Target, the putative thioesterase FcbC from Brachyspira: MAHVNKTEIRVIYADTDQMGVVYHSNYLRYFEIGRTELLRELGISYKDMEEKYDIMLPVKEAFVDYKISIRYDDVIVVYTSVEKLKNVSLKLKYEIRSKEDEKILYSTGYTLHPFVNKKGQIVKPDEYLYNIMAKGK

Starting minibinder, 65 residues: GKLKLVSKKDIEVDDAKYKVEVEKTPNGFAQKVSGDKDIDFTDRLKDNILYVTVNGKKEVALKLQ

The two are predicted to dock like this:
């Protein structure tokens, strides 16, 4: 079974429109929080990945299915897992659910990330870093 | 399985190419953005039209269907 990181977020006014509904672009920010927390849990911060291993994770593809509106002061849980790890790319899967009632599914989605160095080249990460990410499979 | 995404726009921002795809779903909508470079996007929904701004520069309009 894939490892699933669970990250809790309380929705604030800054995330929402005048009616208290979360702007859809903030769903990508919630995904980012989830994936950085997943990687940290597996053993690597984004900062160290970039600074020590020269690996960036740009978003080449992002998919979001907006099922139920998220609103101000909701407490959400972002479920993040490794969907696919290839030699030169990482695909992450996301679900966003209510903390109060996990049957409430606000959103699902995925992001696709090539491994890219500072020179902009697609590369295979160092074996140590690759094995950290592989723990999530 | 991938969703079937029915409304599509190709755009170019600073020589990078992007594709925005959207589809109305029973309970809301689904959106995919893909491109040559790192992706950040914002959107707003008005009258069943999704207005998507890619990387803060170019806005496209897609009808939810």
């Amino acid at each position: 079974m894939a490892h699933v990181n669970k990250t809790e977020i309380r929705v604030i006014y800054a995330d929402t429109d005048q009616m208290g509904v979360v702007y859809h672009s903030n769903y990508l920010r919630y995904f980012e929080i989830g994936r950085t927390e997943l990687l940290r849990e597996l053993g690597i911060s984004y900062k160290d990945m970039e600074e020590k291993y020269d690996i960036m994770l740009p978003v080449k593809e992002a998919f979001v299915d907006y099922k139920i509106s998220i609103r101000y002061d909701d407490v959400i849980v972002v479920y993040t897992s490794v969907e696919k790890l290839k030699n030169v790319s990482l695909k992450l899967k996301y679900e966003i659910r209510s903390k109060e009632d996990e049957k409430i599914l606000y959103s699902t989605g995925y992001t696709l990330h090539p491994f890219v160095n500072k020179k902009g080249q697609i590369v295979k990460p160092d074996e140590y870093l690759y094995n950290i990410m592989a723990k999530g499979k | 399985g991938k969703l079937k995404l029915v409304s599509k726009k190709d755009i170019e921002v600073d020589d990078a190419k992007y594709k925005v795809e959207v589809e109305k779903t029973p309970n809301g909508f689904a959106q995919k953005v893909s491109g040559d470079k790192d992706i950040d996007f914002t959107d707003r929904l008005k009258d069943n039209i999704l207005y998507v701004t890619v990387n803060g520069k170019k806005e496209v309009a897609l009808k939810l269907q």

The site centres on a target strand running from Lys60 to Tyr66, which pairs with the binder's third strand through backbone hydrogen bonds. The binder loop that follows meets target Pro58 and Val59, and its fourth strand faces a target helix bearing His24, Ser25 and Leu28.

None of these binders has been made or tested, so all structures and outcomes are predictions. Each round swaps residues in the current lead, initially the starting design, and only improvements carry forward.

Problem: Leu5 in the first strand grazes target Phe63, and Ser34 in the third rests on target Glu61. Loop residues Asp38 and Ile39 hydrogen-bond to target Val59. What do Leu5 to Tyr, Ser34 to Gln, Asp38 to Tyr and Ile39 to Tyr do to affinity?

Solution: They lower predicted affinity sharply. Both bonds to Val59 vanish, although Tyr39 finds the backbone of target Ala62. Two large rings may distort the loop, but no swap is isolated.

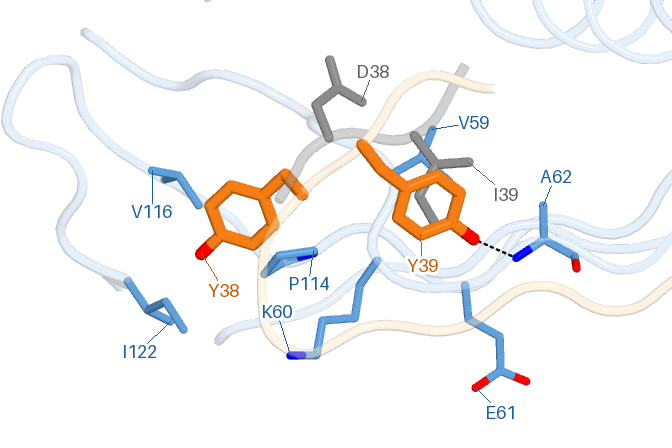
Ile39 to Tyr and Asp38 to Tyr, with old side chains gray, new ones orange, and target residues including Val59 and Ala62 blue. Only one of the repeated predictions is pictured each time, with dashes for its possible hydrogen bonds; the description keeps to bonds found in a majority of the models.

Problem: In the pairing strand, Ala30 lies against target Phe63 and Asp65, while Gln31 hydrogen-bonds to target Val64 and Tyr66. What is the binding outcome of Ala30 to Arg with Gln31 to Trp?

Solution: A large predicted reduction. The binder cannot be placed reliably, perhaps because the added bulk keeps the strands apart.

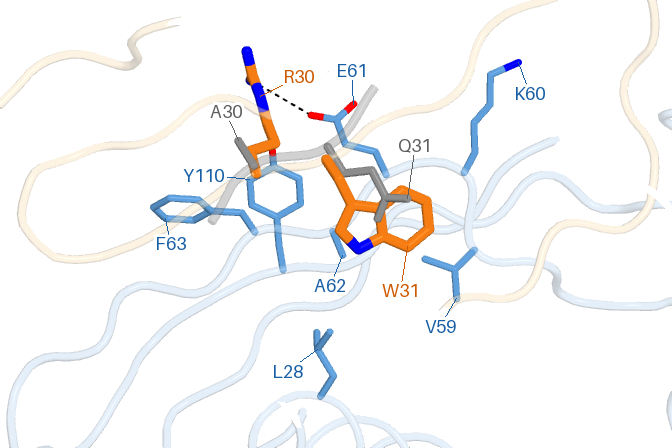
Gln31 to Trp and Ala30 to Arg, old binder overlaid on the new pose, with target Glu61, Ala62 and Phe63.

Problem: Loop residue Gly28 brushes target Tyr66, and fourth-strand Asp43 hydrogen-bonds to target His24. Do Gly28 to Met and Asp43 to Ser weaken or strengthen the grip?

Solution: They greatly weaken the modelled grip and leave the pose uncertain. The loop may need glycine's flexibility, or serine may be too short to reach His24.

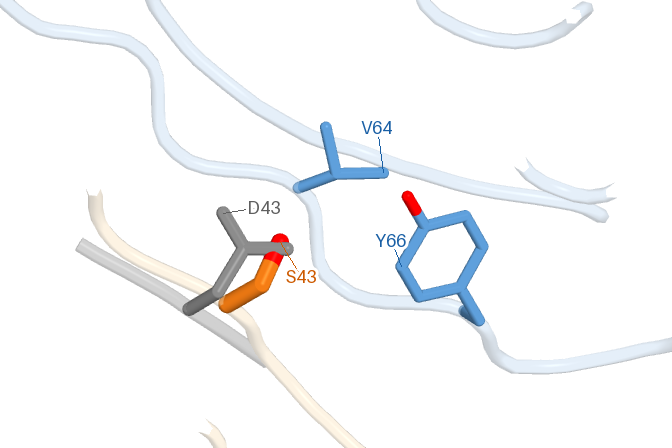
Asp43 to Ser, binders superimposed, with target Val64 and Tyr66.

Problem: Loop residue Asn27 skims target Tyr66 and Lys67, and Ile39 touches target Val59 and Lys60. Binder Glu23 and Lys63 have no steady partners. Is a variant with Glu23 to Phe, Asn27 to Glu, Ile39 to Val and Lys63 to Asn better, worse or the same?

Solution: Better in predicted binding, and it becomes the current lead. Phe23 reaches from the second strand to target Phe63, and Glu27 forms a salt bridge with Lys67 despite the like charge of target Asp65 nearby. Val39 keeps the backbone bond to Val59, while Asn63 stays unengaged. The aromatic contact and charge pair plausibly help, though this round cannot separate them.

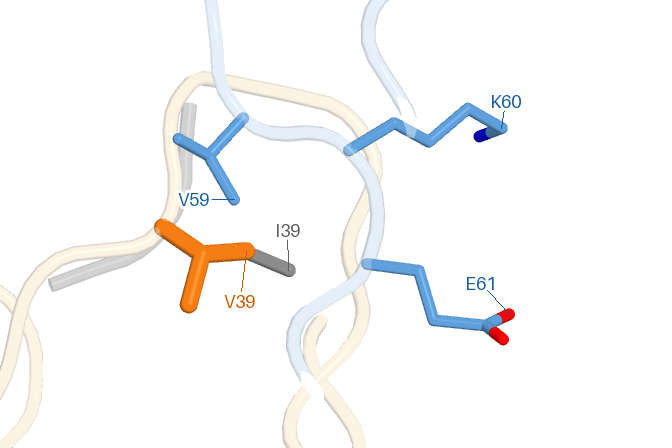
Ile39 to Val with target Val59, Lys60 and Glu61.

Problem: Lys32 and Ser34 in the pairing strand both lean on target Glu61. What do Lys32 to Glu and Ser34 to Asn do to affinity?

Solution: They lower computed affinity steeply, with no dependable pose. Putting a negative charge where a positive one faced Glu61 is a likely cause, though Asn34 may contribute.

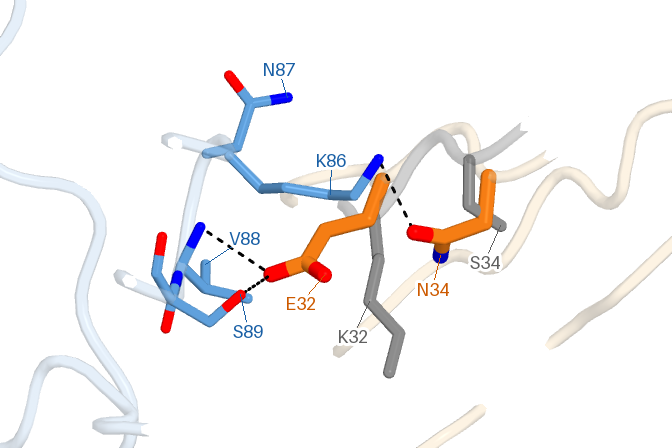
Lys32 to Glu and Ser34 to Asn, binders superimposed, with target Lys86, Asn87 and Val88.

Problem: Phe41 in the fourth strand sits against target Ser25 and Leu28. How does binding respond to Phe41 to Pro?

Solution: With a large predicted reduction. Proline still touches Leu28, but binder Asp43 loses its hydrogen bonds to target His24. Lacking both the aromatic ring and a backbone NH, proline probably unsettles this strand.

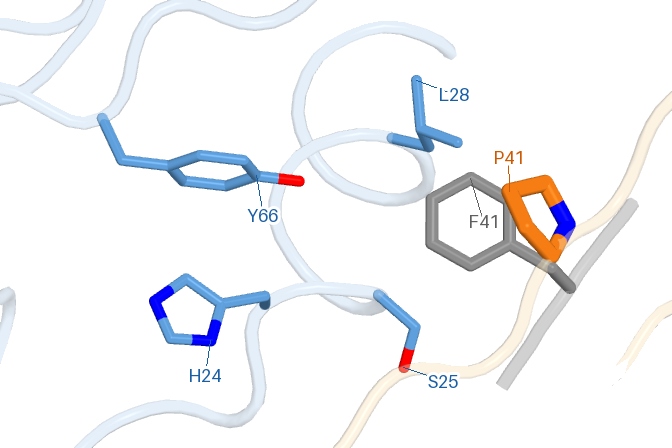
Phe41 to Pro with target His24, Ser25 and Leu28.

Problem: Phe29 contacts target His24 and Tyr66, Ser34 target Glu61, Asp38 target Pro58 and Val59, and Phe41 the target helix. Do Phe29 to Lys, Ser34 to Arg, Asp38 to Met and Phe41 to Gln loosen or tighten the grip?

Solution: They loosen the predicted grip severely, and no trustworthy arrangement emerges. Trading two aromatic rings for polar chains may remove essential nonpolar surface.

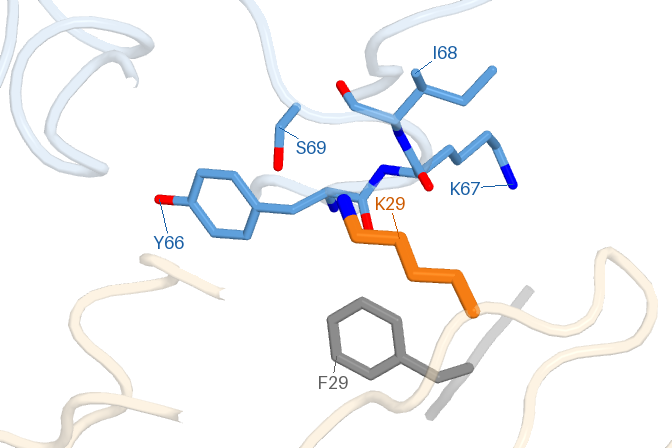
Phe29 to Lys, binders superimposed, with target Tyr66, Lys67 and Ile68.

Problem: Ala30 adjoins target Phe63 and Asp65, and Asp38 bonds to the backbone of target Val59. Is the variant with Ala30 to Glu and Asp38 to Glu better, worse or the same?

Solution: Far worse in the prediction, with its placement unresolved. Glu30 might repel Asp65, and the longer Glu38 might miss the backbone bond.

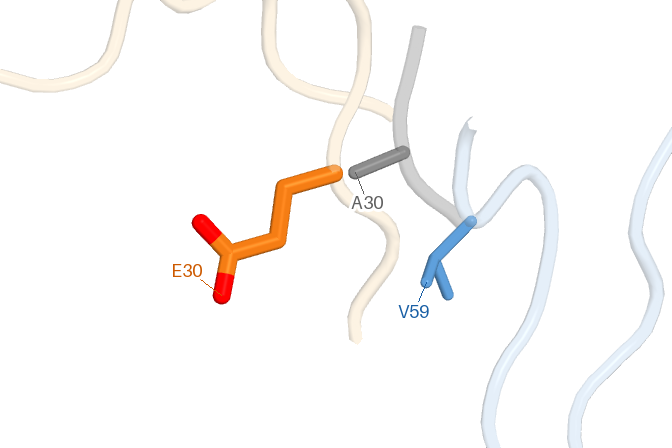
Ala30 to Glu, binders superimposed, with target Val59.

Problem: Gln31 pairs with target Val64, Lys32 meets target Glu61, Asp38 bonds to target Val59, and fifth-strand Leu50 grazes target His24. What do Gln31 to Arg, Lys32 to Leu, Asp38 to Ala and Leu50 to Phe do to affinity?

Solution: Expected affinity drops sharply. Without a reliable pose the cause is speculative, but crowding at position 31 and the loss of two polar partners are candidates.

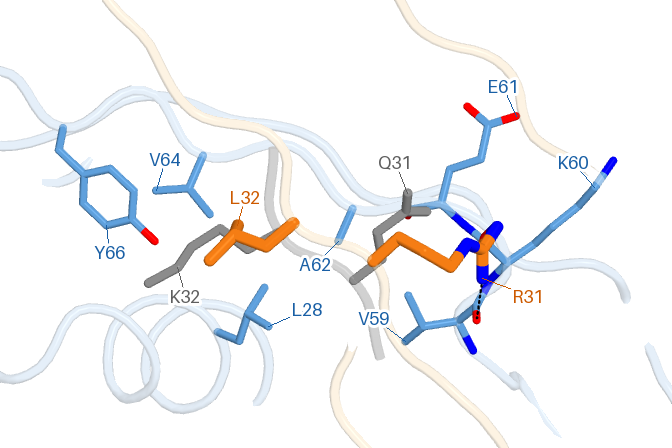
Gln31 to Arg and Lys32 to Leu, binders superimposed, with target Glu61, Val64 and Tyr66.

Problem: Leu45 in the fourth strand only brushes target His24. What is the binding outcome of Leu45 to Asn?

Solution: A predicted reduction. Asn45 makes no lasting contact, binder Phe41 leaves target Ser25, and binder Asp43 loses its bond to the His24 backbone. Leucine may support the strand's position despite touching so little itself.

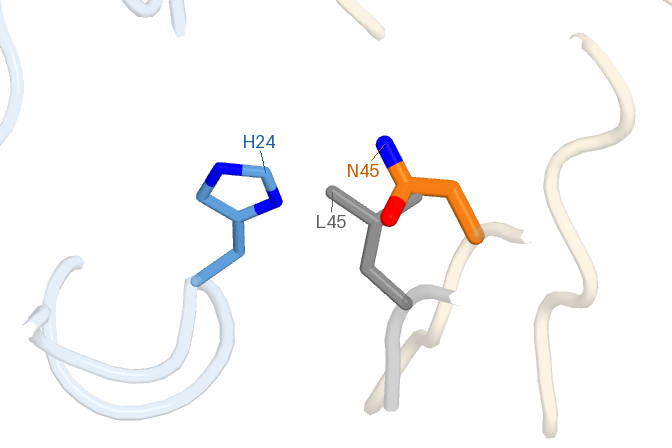
Leu45 to Asn with target His24.

Problem: Loop residue Thr25 lightly touches target Asp65, and Lys32 rests on target Glu61. Do Thr25 to His and Lys32 to Leu weaken or strengthen the grip?

Solution: They greatly weaken the computed grip, leaving no credible pose. Every round replacing Lys32 has fared badly, suggesting that its positive charge suits Glu61, although other swaps always accompany it.

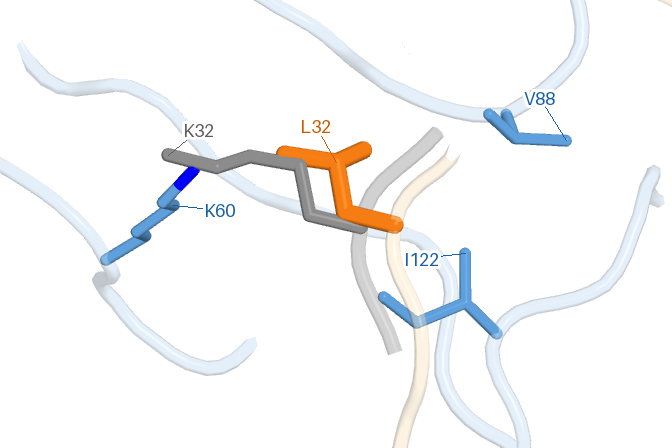
Lys32 to Leu, binders superimposed, with target Lys60, Val88 and Ile122.

Problem: Loop residue Leu3 lies on target Phe63, while first-strand Val13 has no stable target contact. Is the variant with Leu3 to Pro and Val13 to Ile better, worse or the same?

Solution: Better, by prediction, and both swaps join the current lead. Pro3 merely skims target Phe63 and Asp65, and Ile13 finds no partner. Binder Lys32 gains target Phe63 and binder Thr42 gains target Ser25, but other contacts near the helix disappear. The contacts do not clearly explain the gain.

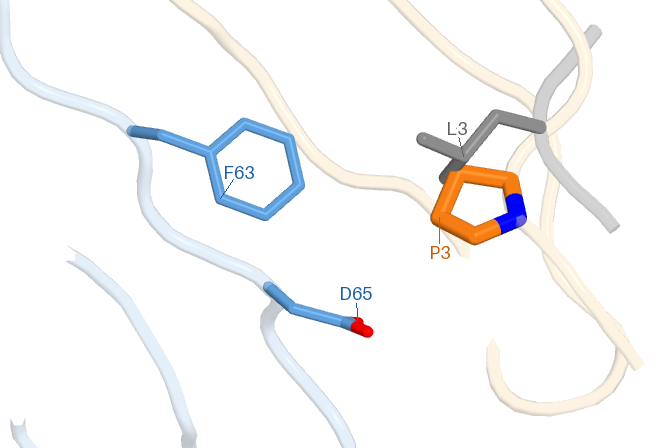
Leu3 to Pro with target Phe63 and Asp65.

Problem: Glu27 forms a salt bridge with target Lys67 but lies near target Asp65. What does Glu27 to Gly do to affinity?

Solution: It lowers predicted affinity. Glycine only grazes target Tyr66 and Lys67, so the bridge seems worth more than any relief from repulsion.

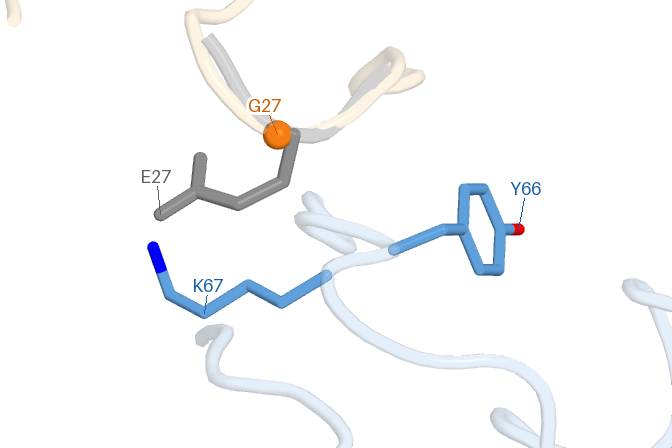
Glu27 to Gly with target Tyr66 and Lys67.

Problem: Starting again from Glu27 paired with target Lys67, what is the binding outcome of Glu27 to Ser?

Solution: A modelled reduction. Serine touches Lys67 without a salt bridge, and binder Asp43 loses a hydrogen bond to target His24. Together, these two single swaps suggest that the negative charge matters.

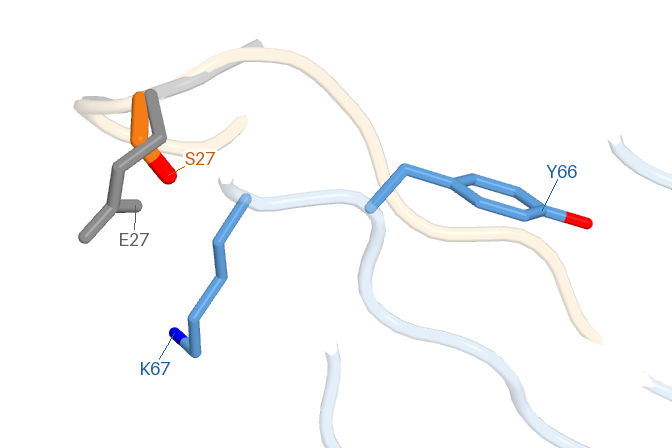
Glu27 to Ser with target Tyr66 and Lys67.

Problem: Gln31 pairs through its backbone with target Val64 and rests against target Tyr66. Does Gln31 to Val loosen or tighten the grip?

Solution: It tightens the predicted grip and enters the current lead. Val31 keeps the backbone bond but gives up Tyr66. Binder Phe41 now reaches target Ala62 and Val64, and Pro3 settles on target Phe63. Compact, branched valine favors strands and may leave room for the Phe41 ring.

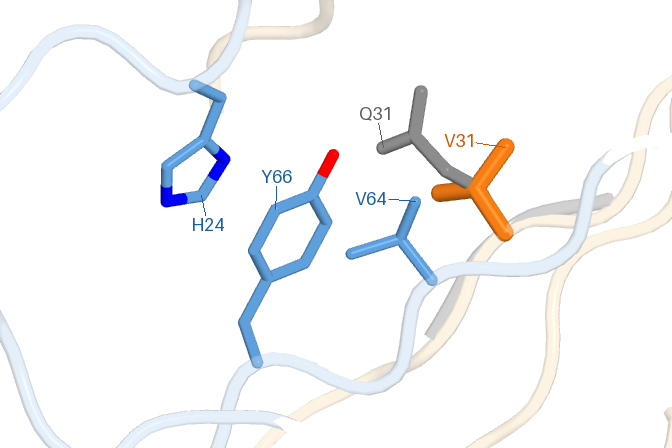
Gln31 to Val with target His24, Val64 and Tyr66.

Problem: Val31 pairs with target Val64, and loop residue Lys37 skims target Val59. Is the variant with Val31 to Phe and Lys37 to Phe better, worse or the same?

Solution: Far worse in computed binding. Neither ring adds a contact, binder Phe41 loses target Ala62 and Val64, and Pro3 loosens from target Phe63. Bulk at position 31 may displace Phe41, though Phe37 could share the blame.

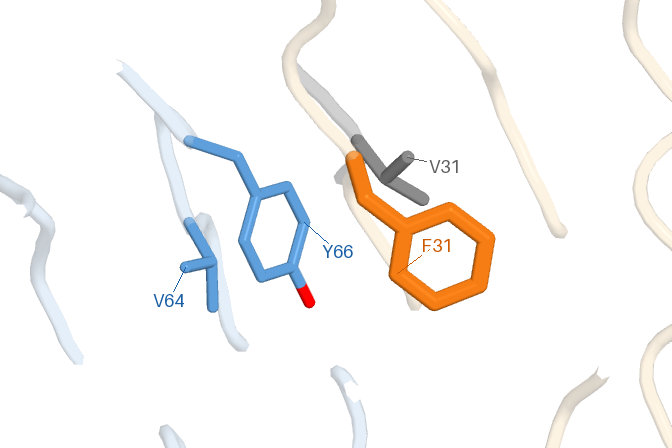
Val31 to Phe with target Val64 and Tyr66.

Problem: Phe23 lies against target Phe63, and Val33 pairs with target Ala62. What do Phe23 to Leu and Val33 to Met do to affinity?

Solution: They lower expected affinity. Leu23 hardly reaches Phe63. Met33 keeps the backbone bond, but binder Phe41 trades its contacts on the target strand for target His24 and Ser25. Either the lost ring or the longer methionine could be responsible.

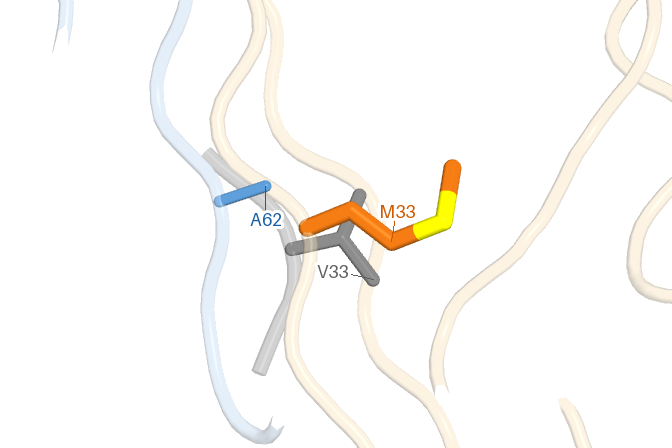
Val33 to Met with target Ala62.

Problem: Val31 holds the target through a backbone bond to Val64. What is the binding outcome of Val31 to Trp alone?

Solution: A large predicted reduction. Tryptophan keeps that bond and adds contacts with target His24, Ser25 and Tyr66. However, binder Phe41 again loses target Ala62 and Val64, and Pro3 loses its hold on target Phe63. The big ring apparently disrupts more useful packing than it supplies.

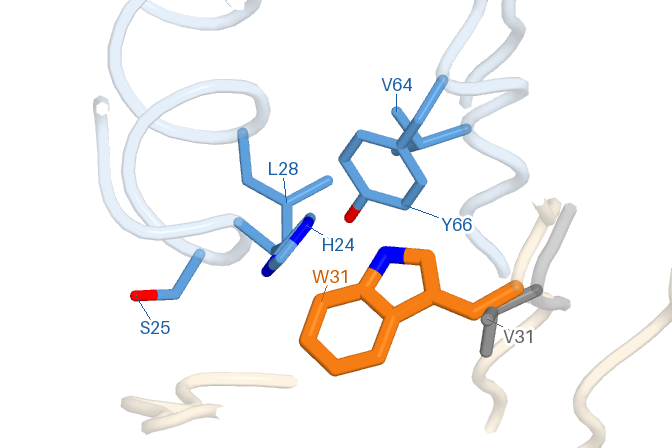
Val31 to Trp with target His24, Ser25, Val64 and Tyr66.

Problem: Phe23 touches target Phe63, while Phe29 lies against target His24 and Tyr66. Do Phe23 to Tyr and Phe29 to Tyr weaken or strengthen the grip?

Solution: Neither. The predicted grip is essentially unchanged, and the current lead stays. Both rings keep their contacts, and Tyr29 adds a hydrogen bond to His24, whose benefit may be offset by the cost of taking a hydroxyl out of water.

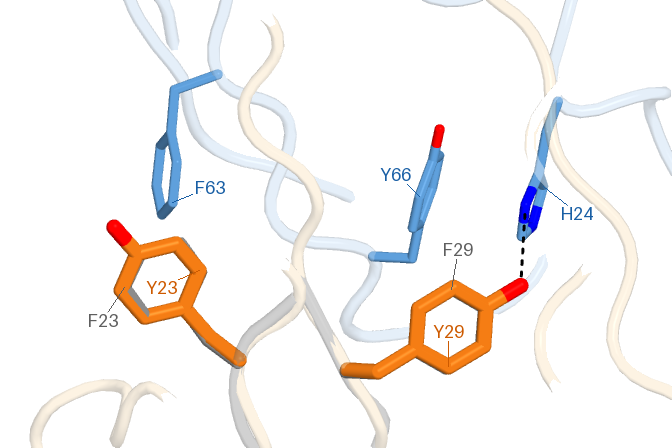
Phe29 to Tyr and Phe23 to Tyr with target His24, Phe63 and Tyr66.

The best design overall carries Leu3 to Pro, Val13 to Ile, Glu23 to Phe, Asn27 to Glu, Gln31 to Val, Ile39 to Val and Lys63 to Asn. It is predicted to bind far better than the start, with a confidently modelled interface.

Final sequence: GKPKLVSKKDIEIDDAKYKVEVFKTPEGFAVKVSGDKDVDFTDRLKDNILYVTVNGKKEVALNLQ

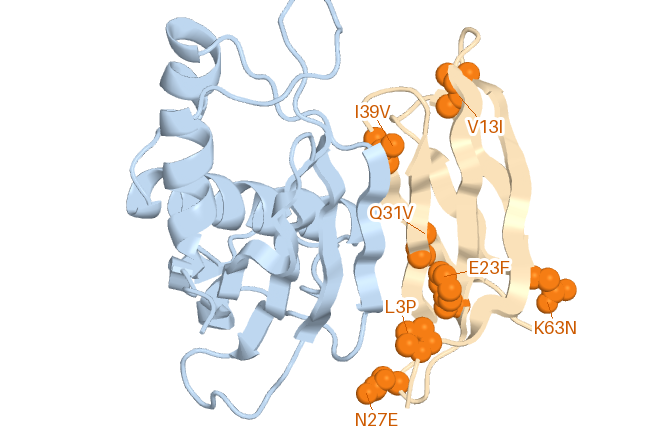
The final complex, with the target pale blue, the binder pale orange and side chains that differ from the start as orange spheres.

The predictions favor a binder that pairs with the target's strand, with backbone bonds from binder positions 29, 31, 33, 35 and 39 to target Tyr66, Val64, Ala62, Lys60 and Val59. Single swaps give the clearest support to compact valine at 31, an acid at 27 facing target Lys67, and nonpolar leucine at 45. In the best model, Phe41 nestles against target Leu28, Ala62 and Val64, while Asp43 hydrogen-bonds to target His24 and Tyr66.

More tentatively, the grouped swaps favor aromatic rings at binder positions 23 and 29, small alanine at 30, lysine at 32 beside target Glu61, and aspartate at 38 for the backbone of target Val59. The predictions disfavor bulk at 31 even when it adds contacts, proline at 41, glycine or serine at 27, and probably acids at 30 or 32, where they would face the target's own negative charges.